# Review of a minibinder against a DUF473 domain-containing protein

The starting design was an 83-residue helical minibinder, modelled with its first two helices and a later loop lying against a DUF473 domain-containing protein.

Target sequence: MMRCIALTGMSNHVMGDLKNRLLRTIEIRSPHNFAGVLHIDVGDPVFLSSTSPNDITAGTTGLVARLQRRDISIHRVVQSSNLFYEEREAMMARLQLVAECSGRVQRIIQFELGSALVVDVEERPVYAAQ

Starting binder sequence: SPREEKERYARDLERFAREFEESIERRGKKNPREKEILERRLEDVEETLRNLDEIPEEFFEEGFEESFRSGLWPPYRPTKILQ

A model of the two together, with the target as the first chain:
């Protein structure tokens, strides 16, 4: 049993790549996941799930990965129309992760939009009966 | 309701501001570049909160989809905020 930050809404492609390759870089742009990024450092375990943050519950399955690299950057987003021009800055995080095992959520510790999602996870062997 | 959604948006932004402030304090000496980035974004969040009354409630109605919610990042403020 371990407590870790959860990142949710991962595409099935990302989840599949992590399972097959063990090392993956992902990009985090959503506010709820970015709040999680603010609370992790290199070497921390992270729980990854394709489930949306509003749907995560006890019993949700996913991957436990180890954070290898962490970088935060700003990029420019331009919106325009006939009447308006807006230039905004958006944050992005790039995380390099190595999958270590599967996991199953035992409980949600903290879940609020704009706050880090924290879960207790039961670690499961990757080769465990599915 | 649009009013309830606008109030929720405000509360979410206040939580983000707190998270940014705490992260700046925790990481500032160790990672000055990240501190600068977080400080810039914190200013945007605070400006949005100061101007919240200028955002029409209709903005939080049926056009409030996933793409609109992703605009919390940066805080969504079309041209009306700039005026």
């Amino acid at each position: 049993m371990m407590r870790c930050i959860a990142l949710t809404g991962m595409s099935n492609h990302v989840m599949g790549d992590l399972k097959n390759r063990l090392l993956r870089t992902i990009e985090i742009r959503s506010p709820h996941n970015f709040a999680g990024v603010l609370h992790i450092d290199v070497g921390d375990p992270v729980f990854l799930s394709s489930t949306s943050p509003n749907d995560i519950t006890a019993g949700t399955t996913g991957l436990v990965a180890r954070l290898q690299r962490r970088d935060i950057s700003i990029h420019r987003v331009v919106q325009s129309s006939n009447l308006f021009y807006e230039e905004r800055e958006a944050m992005m995080a790039r995380l390099q992760l190595v999958a270590e095992c599967s996991g199953r959520v035992q409980r949600i510790i903290q879940f609020e939009l704009g706050s880090a999602l924290v879960v207790d996870v039961e670690e499961r062997p990757v080769y465990a009966a599915q | 309701s649009p009013r309830e959604e606008k109030e929720r948006y405000a509360r979410d932004l206040e939580r983000f501001a707190r998270e940014f402030e705490e992260s700046i304090e925790r990481r500032g000496k160790k990672n000055p570049r990240e501190k600068e980035i977080l400080e810039r974004r914190l200013e945007d969040v605070e400006e949005t909160l100061r101007n919240l009354d200028e955002i029409p409630e209709e903005f939080f109605e049926e056009g409030f989809e996933e793409s609109f919610r992703s605009g919390l990042w940066p805080p969504y403020r079309p041209t009306k905020i700039l005026q």

Binder helix 1 ran from target Leu113 and Pro31 toward Leu38 and Asp41. Helix 2 rested on the target strands carrying Ile72, Ile74 and Met91, and the loop reached target Glu86. All structures and changes in binding described here were computed, not measured. Each variant was made from, and compared with, the best design at that point, called the parent.

## Arginine 26 to leucine

Binder Arg26, in helix 1, hydrogen-bonded to the backbone of target Leu38. Following its mutation to leucine, the binder was predicted to bind more weakly. No reliable pose emerged, but leucine's side chain cannot donate a hydrogen bond, and this parent may have depended on that one.

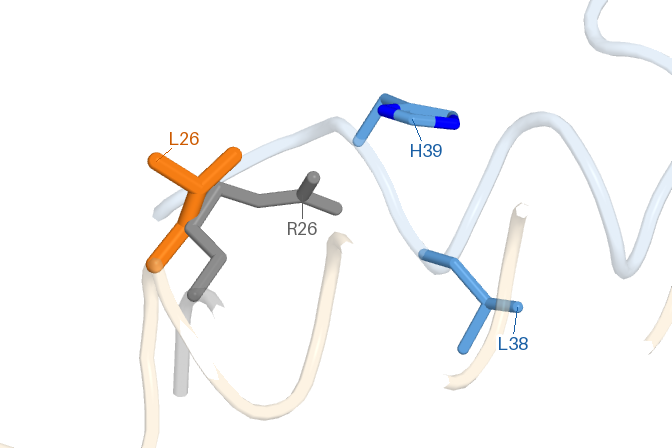
Arginine 26 to leucine beside target Leu38 and His39, with the old side chain gray, the new one orange and target residues blue. These views use one predicted model apiece and draw its polar contacts as dashes; only those that persist from model to model count as bonds in the text.

## Serine 23 to methionine and proline 78 to asparagine

Binder Ser23, in helix 1, sat against target Leu38, while Pro78 in the loop grazed target Glu86. Carrying both mutations, the binder was expected to attach less firmly. Its placement was uncertain. Methionine may have crowded the interface, or losing proline may have loosened the loop.

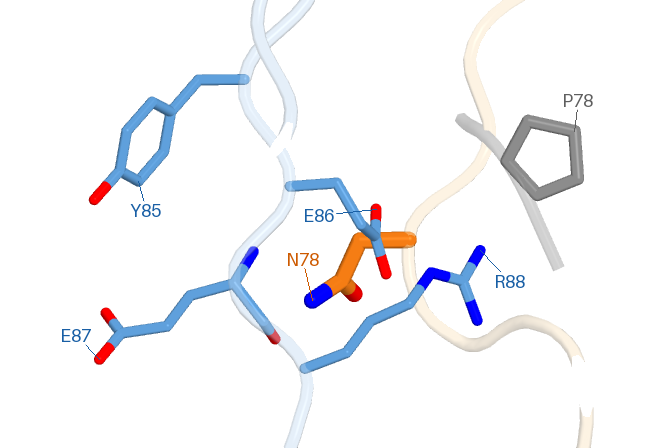
Proline 78 to asparagine, overlaid on the parent's pose, near target Tyr85, Glu86, Glu87 and Arg88.

## Phenylalanine 20 to tyrosine and arginine 77 to lysine

Binder Phe20, in helix 1, leaned on target Leu38, and Arg77 in the loop formed a salt bridge with target Glu86. When both mutations were applied, predicted binding went down. The model gave no dependable contacts. A hydroxyl in nonpolar surroundings and lysine's shorter reach were both plausible costs, but neither was tested alone.

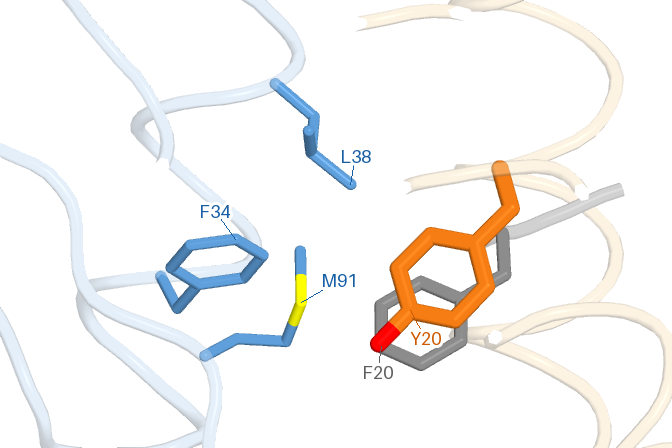
Phenylalanine 20 to tyrosine beside target Phe34, Leu38 and Met91.

## Leucine 38 to glutamine

The binder's Leu38, in helix 2, touched the target's own Leu38. The predicted outcome of glutamine here was a loss of binding. The variant could not be placed with confidence. A polar amide probably suited this hydrophobic patch poorly, since burying it means shedding water without gaining a hydrogen-bond partner.

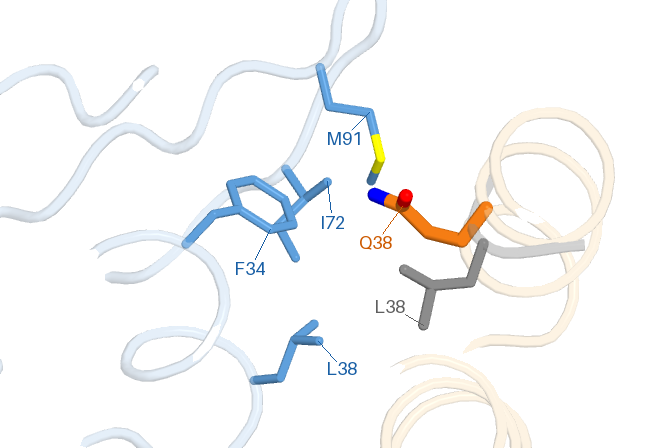
Binder leucine 38 to glutamine, overlaid on the parent's pose, with target Phe34, Leu38, Ile72 and Met91.

## Serine 23 to aspartate

Binder Ser23, next to target Leu38, was now mutated alone. Following the change to aspartate, the binder was predicted to bind more weakly. The pose was unresolved, though a charge pressed against a leucine would likely be unfavorable.

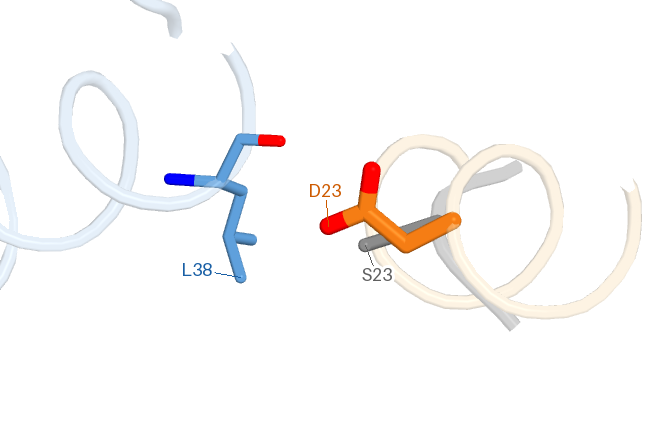
Serine 23 to aspartate, overlaid on the parent's pose, beside target Leu38.

## Serine 23 to leucine

The same binder serine, facing target Leu38, became leucine. Carrying this mutation, the binder was expected to attach less firmly. No trustworthy arrangement was found. With both charged and hydrophobic replacements faring worse, serine's small size seemed to be what mattered.

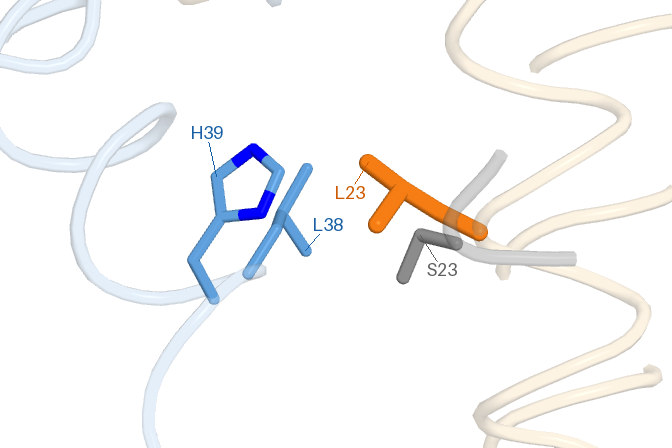
Serine 23 to leucine beside target Leu38 and His39.

## Isoleucine 37 to glutamate

Binder Ile37, in helix 2, lay across target Ile72 and Ile74. When glutamate was put there, computed binding went down. Its contacts could not be assigned, but the likely cost was exchanging a branched hydrocarbon for a charge on a nonpolar strand surface.

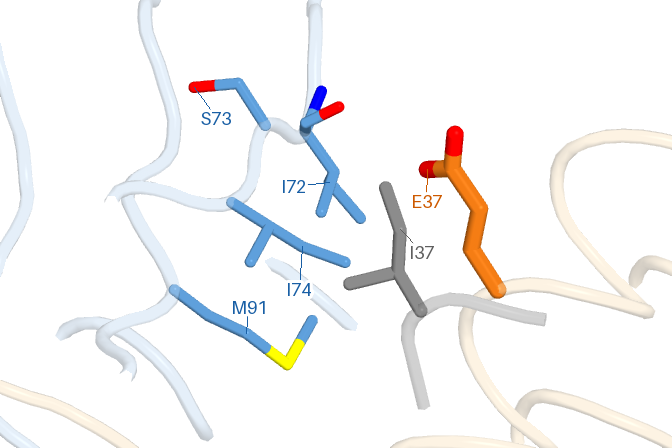
Isoleucine 37 to glutamate with target Ile72, Ser73, Ile74 and Met91.

## Arginine 77 to glutamate

Binder Arg77 paired with target Glu86 from the loop. The predicted outcome of reversing its charge was a loss of binding, so the starting design remained the parent. Although the pose was uncertain, glutamate presumably turned an attraction into a repulsion.

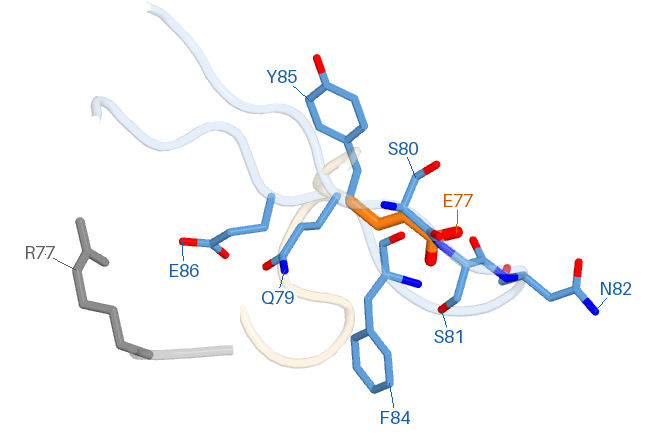
Arginine 77 to glutamate, overlaid on the parent's pose, near target Gln79, Phe84, Tyr85 and Glu86.

## Aspartate 12 to phenylalanine and arginine 15 to asparagine

In binder helix 1, Asp12 touched target Leu113, while Arg15 lay against target Glu112 and Gly114, forming a salt bridge with the former. Following both mutations, the binder was predicted to bind more strongly, and it became the parent.

Phe12 covered target Pro31, Leu113 and Gly114. Asn15 gave up the salt bridge but stayed against Gly114 and hydrogen-bonded to the Leu113 backbone. Nearby, binder Arg8 reached target Leu113, and binder Glu19 bonded to the backbone of target Ala116. An aromatic ring probably suited this nonpolar patch better than a carboxylate, although the gain belonged to the pair.

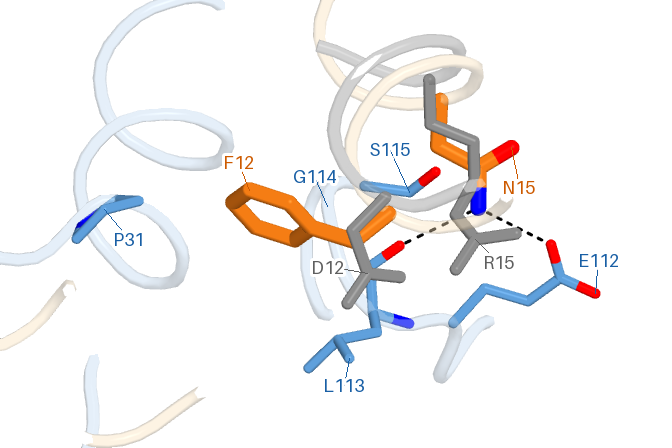
Aspartate 12 to phenylalanine and arginine 15 to asparagine with target Pro31, Glu112, Leu113, Gly114 and Ser115.

## Phenylalanine 16 to valine and arginine 27 to methionine

In helix 1, binder Phe16 contacted target Pro31, Ala35 and Gly114. Binder Arg27 bonded to the backbones of target Leu38 and Ile40 and paired with Asp41, but also lay against the like-charged target Arg70. Carrying both mutations, the binder was expected to attach with about equal firmness, and the parent was kept.

Val16 retained only Gly114, and Met27 merely brushed Arg70. Binder Arg33, however, gained a salt bridge to target Asp71 and a hydrogen bond to the Ile72 backbone. These, with relief of the charge repulsion, may have offset the losses.

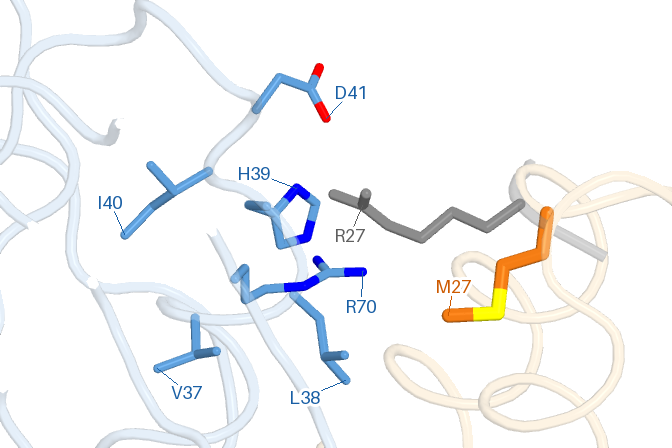
Arginine 27 to methionine near target Leu38, Ile40, Asp41 and Arg70.

## Leucine 38 to proline

Binder Leu38 still met target Leu38 from helix 2. When proline was substituted, predicted binding fell sharply. No credible pose remained. Proline lacks the backbone hydrogen that a helix needs, so it probably distorted helix 2 as well as removing hydrophobic bulk.

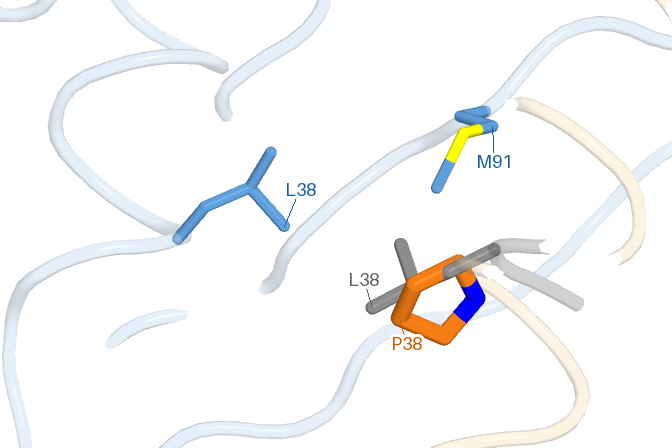
Binder leucine 38 to proline beside target Leu38 and Met91.

## Glutamate 65 to phenylalanine

Binder Glu65, in helix 3, rested on target Leu113. The predicted outcome of phenylalanine here was a gain in binding, and the mutation was carried forward.

Phe65 touched the same leucine, suggesting that the benefit came from giving it a hydrophobic partner in place of a charged one. Binder Phe12 also reached target His32, and binder Glu19 hydrogen-bonded to target Ser115, while binder Phe16 lost touch with target Gly114.

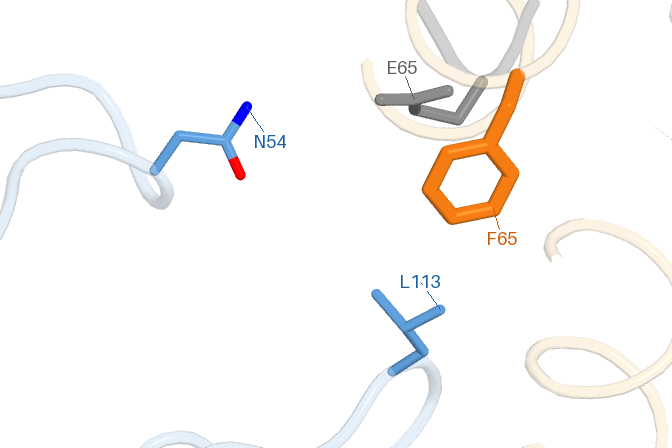
Glutamate 65 to phenylalanine with target Asn54 and Leu113.

## Serine 23 to asparagine and arginine 27 to glutamine

Binder Ser23 adjoined target Leu38, and binder Arg27 held target Asp41 and the neighboring backbone. Following both mutations, the binder was predicted to bind more weakly.

Asn23 still touched Leu38, but Gln27 only skimmed Asp41 and Arg70, and binder Arg26 now sat close to the positive target Arg70. Losing Arg27's bonds may have hurt, yet their loss had been tolerated in the methionine variant, so extra bulk at position 23 was also a plausible cause.

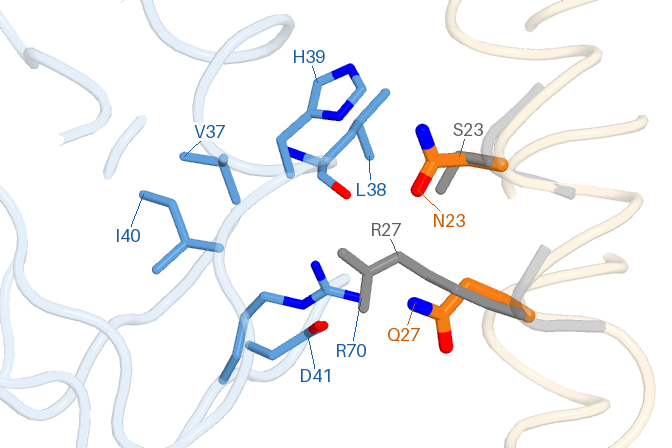
Serine 23 to asparagine and arginine 27 to glutamine near target Leu38, Ile40, Asp41 and Arg70.

## Arginine 41 to glycine and leucine 72 to glutamate

Binder Arg41, in helix 2, lay on target Met91, while binder Leu72, in the loop, had no consistent target contact in this parent. Carrying both mutations, the binder was expected to attach more firmly, and it became the parent.

Gly41 scarcely reached Met91, and Glu72 only grazed target Arg29. In the loop, binder Pro74 met target Ala90 and the Pro75 backbone bonded to target Arg88, while binder Trp73 left Arg88. The contact between the two Leu38 residues also disappeared. Removing the long arginine may have let the loop settle, but the contacts did not clearly explain the gain.

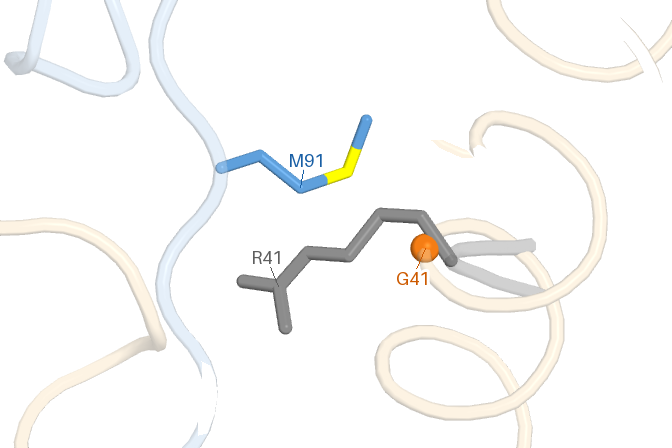
Arginine 41 to glycine beside target Met91.

## Arginine 26 to leucine on a later parent

Binder Arg26 still hydrogen-bonded to the backbone of target Leu38. When leucine was introduced into this parent, predicted binding stayed about flat, and the mutation was not kept.

Leu26 made no lasting contact, while binder Arg18 gained a salt bridge to target Glu112 and a hydrogen bond to Ser115. The same mutation had weakened predicted binding in the starting design, so support elsewhere had perhaps made this bond dispensable.

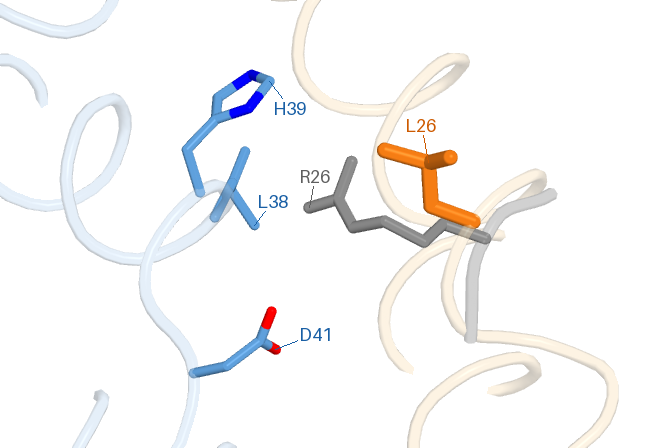
Arginine 26 to leucine near target Leu38, His39 and Asp41.

## Phenylalanine 16 to tyrosine

Binder Phe16 now sat against Pro31, Phe34 and Ala35 on a target helix. The predicted outcome of tyrosine here was a gain in binding, and this variant became the parent.

Tyr16 kept the same partners, with no hydrogen bond to the target that would explain the result. Binder Leu38 regained target Leu38 as binder Phe20 left it, and binder Asp44 bonded to the backbone of target Glu89. The hydroxyl may have acted indirectly, by shifting how the helices sat.

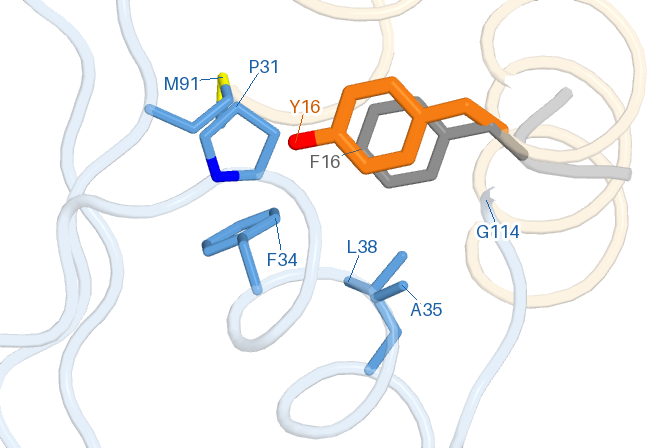
Phenylalanine 16 to tyrosine with target Pro31, Phe34, Ala35, Leu38, Met91 and Gly114.

## Aspartate 44 to asparagine and threonine 48 to glutamate

In binder helix 2, Asp44 formed a salt bridge with target Arg88 and bonded to the Glu89 backbone, while Thr48 lightly touched Arg88. Following both mutations, the binder was predicted to bind about as strongly as before, and the parent was retained.

Asn44 hydrogen-bonded to target Glu89, and Glu48 found no stable partner. Removing a negative charge beside Glu89 may have balanced the lost salt bridge.

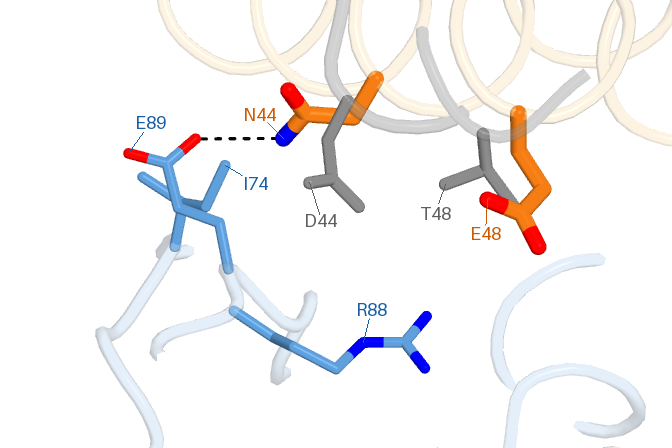
Aspartate 44 to asparagine and threonine 48 to glutamate near target Ile74, Arg88 and Glu89.

## The final design and what the predictions favored

The best design was the Tyr16 variant, which also carried Phe12, Asn15, Gly41, Phe65 and Glu72. Its interface was modelled with confidence, and its predicted binding was far better than that of the start.

Final binder sequence: SPREEKERYARFLENYAREFEESIERRGKKNPREKEILERGLEDVEETLRNLDEIPEEFFEEGFFESFRSGEWPPYRPTKILQ

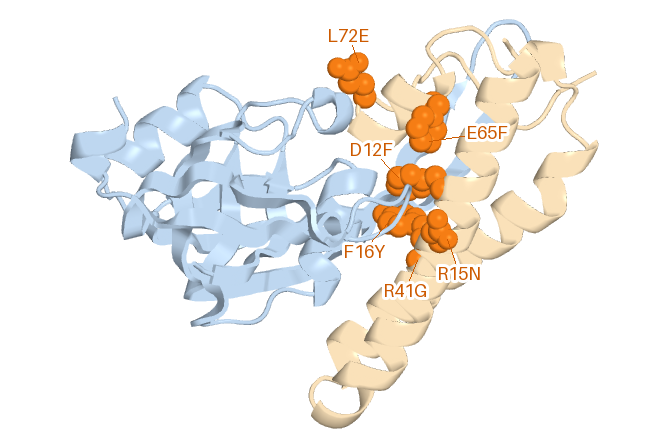
The final complex, with the target pale blue, the binder pale orange and side chains that differ from the start as orange spheres.

The predictions favored aromatic cover for the target surface around Pro31, Ala35 and Leu113. Binder Phe65 and Tyr16 each helped as single mutations, and Phe12 helped in combination with the backbone-bonding Asn15. They also favored hydrophobic residues at binder positions 37 and 38, against target Phe34, Leu38, Ile72 and Ile74, and a small residue at position 23. Binder Phe20 ended against target Phe34 and Met91, though it was never varied alone.

Polar contacts appeared more negotiable. Binder Arg26 mattered in one parent but not in another, and Arg27 and Asp44 could each be replaced within a particular pair of mutations at little predicted cost. The modelled results argued against larger side chains at binder position 23, polar or charged ones at 37 and 38, an acid at 77 near target Glu86 and, most strongly, proline at position 38 in helix 2.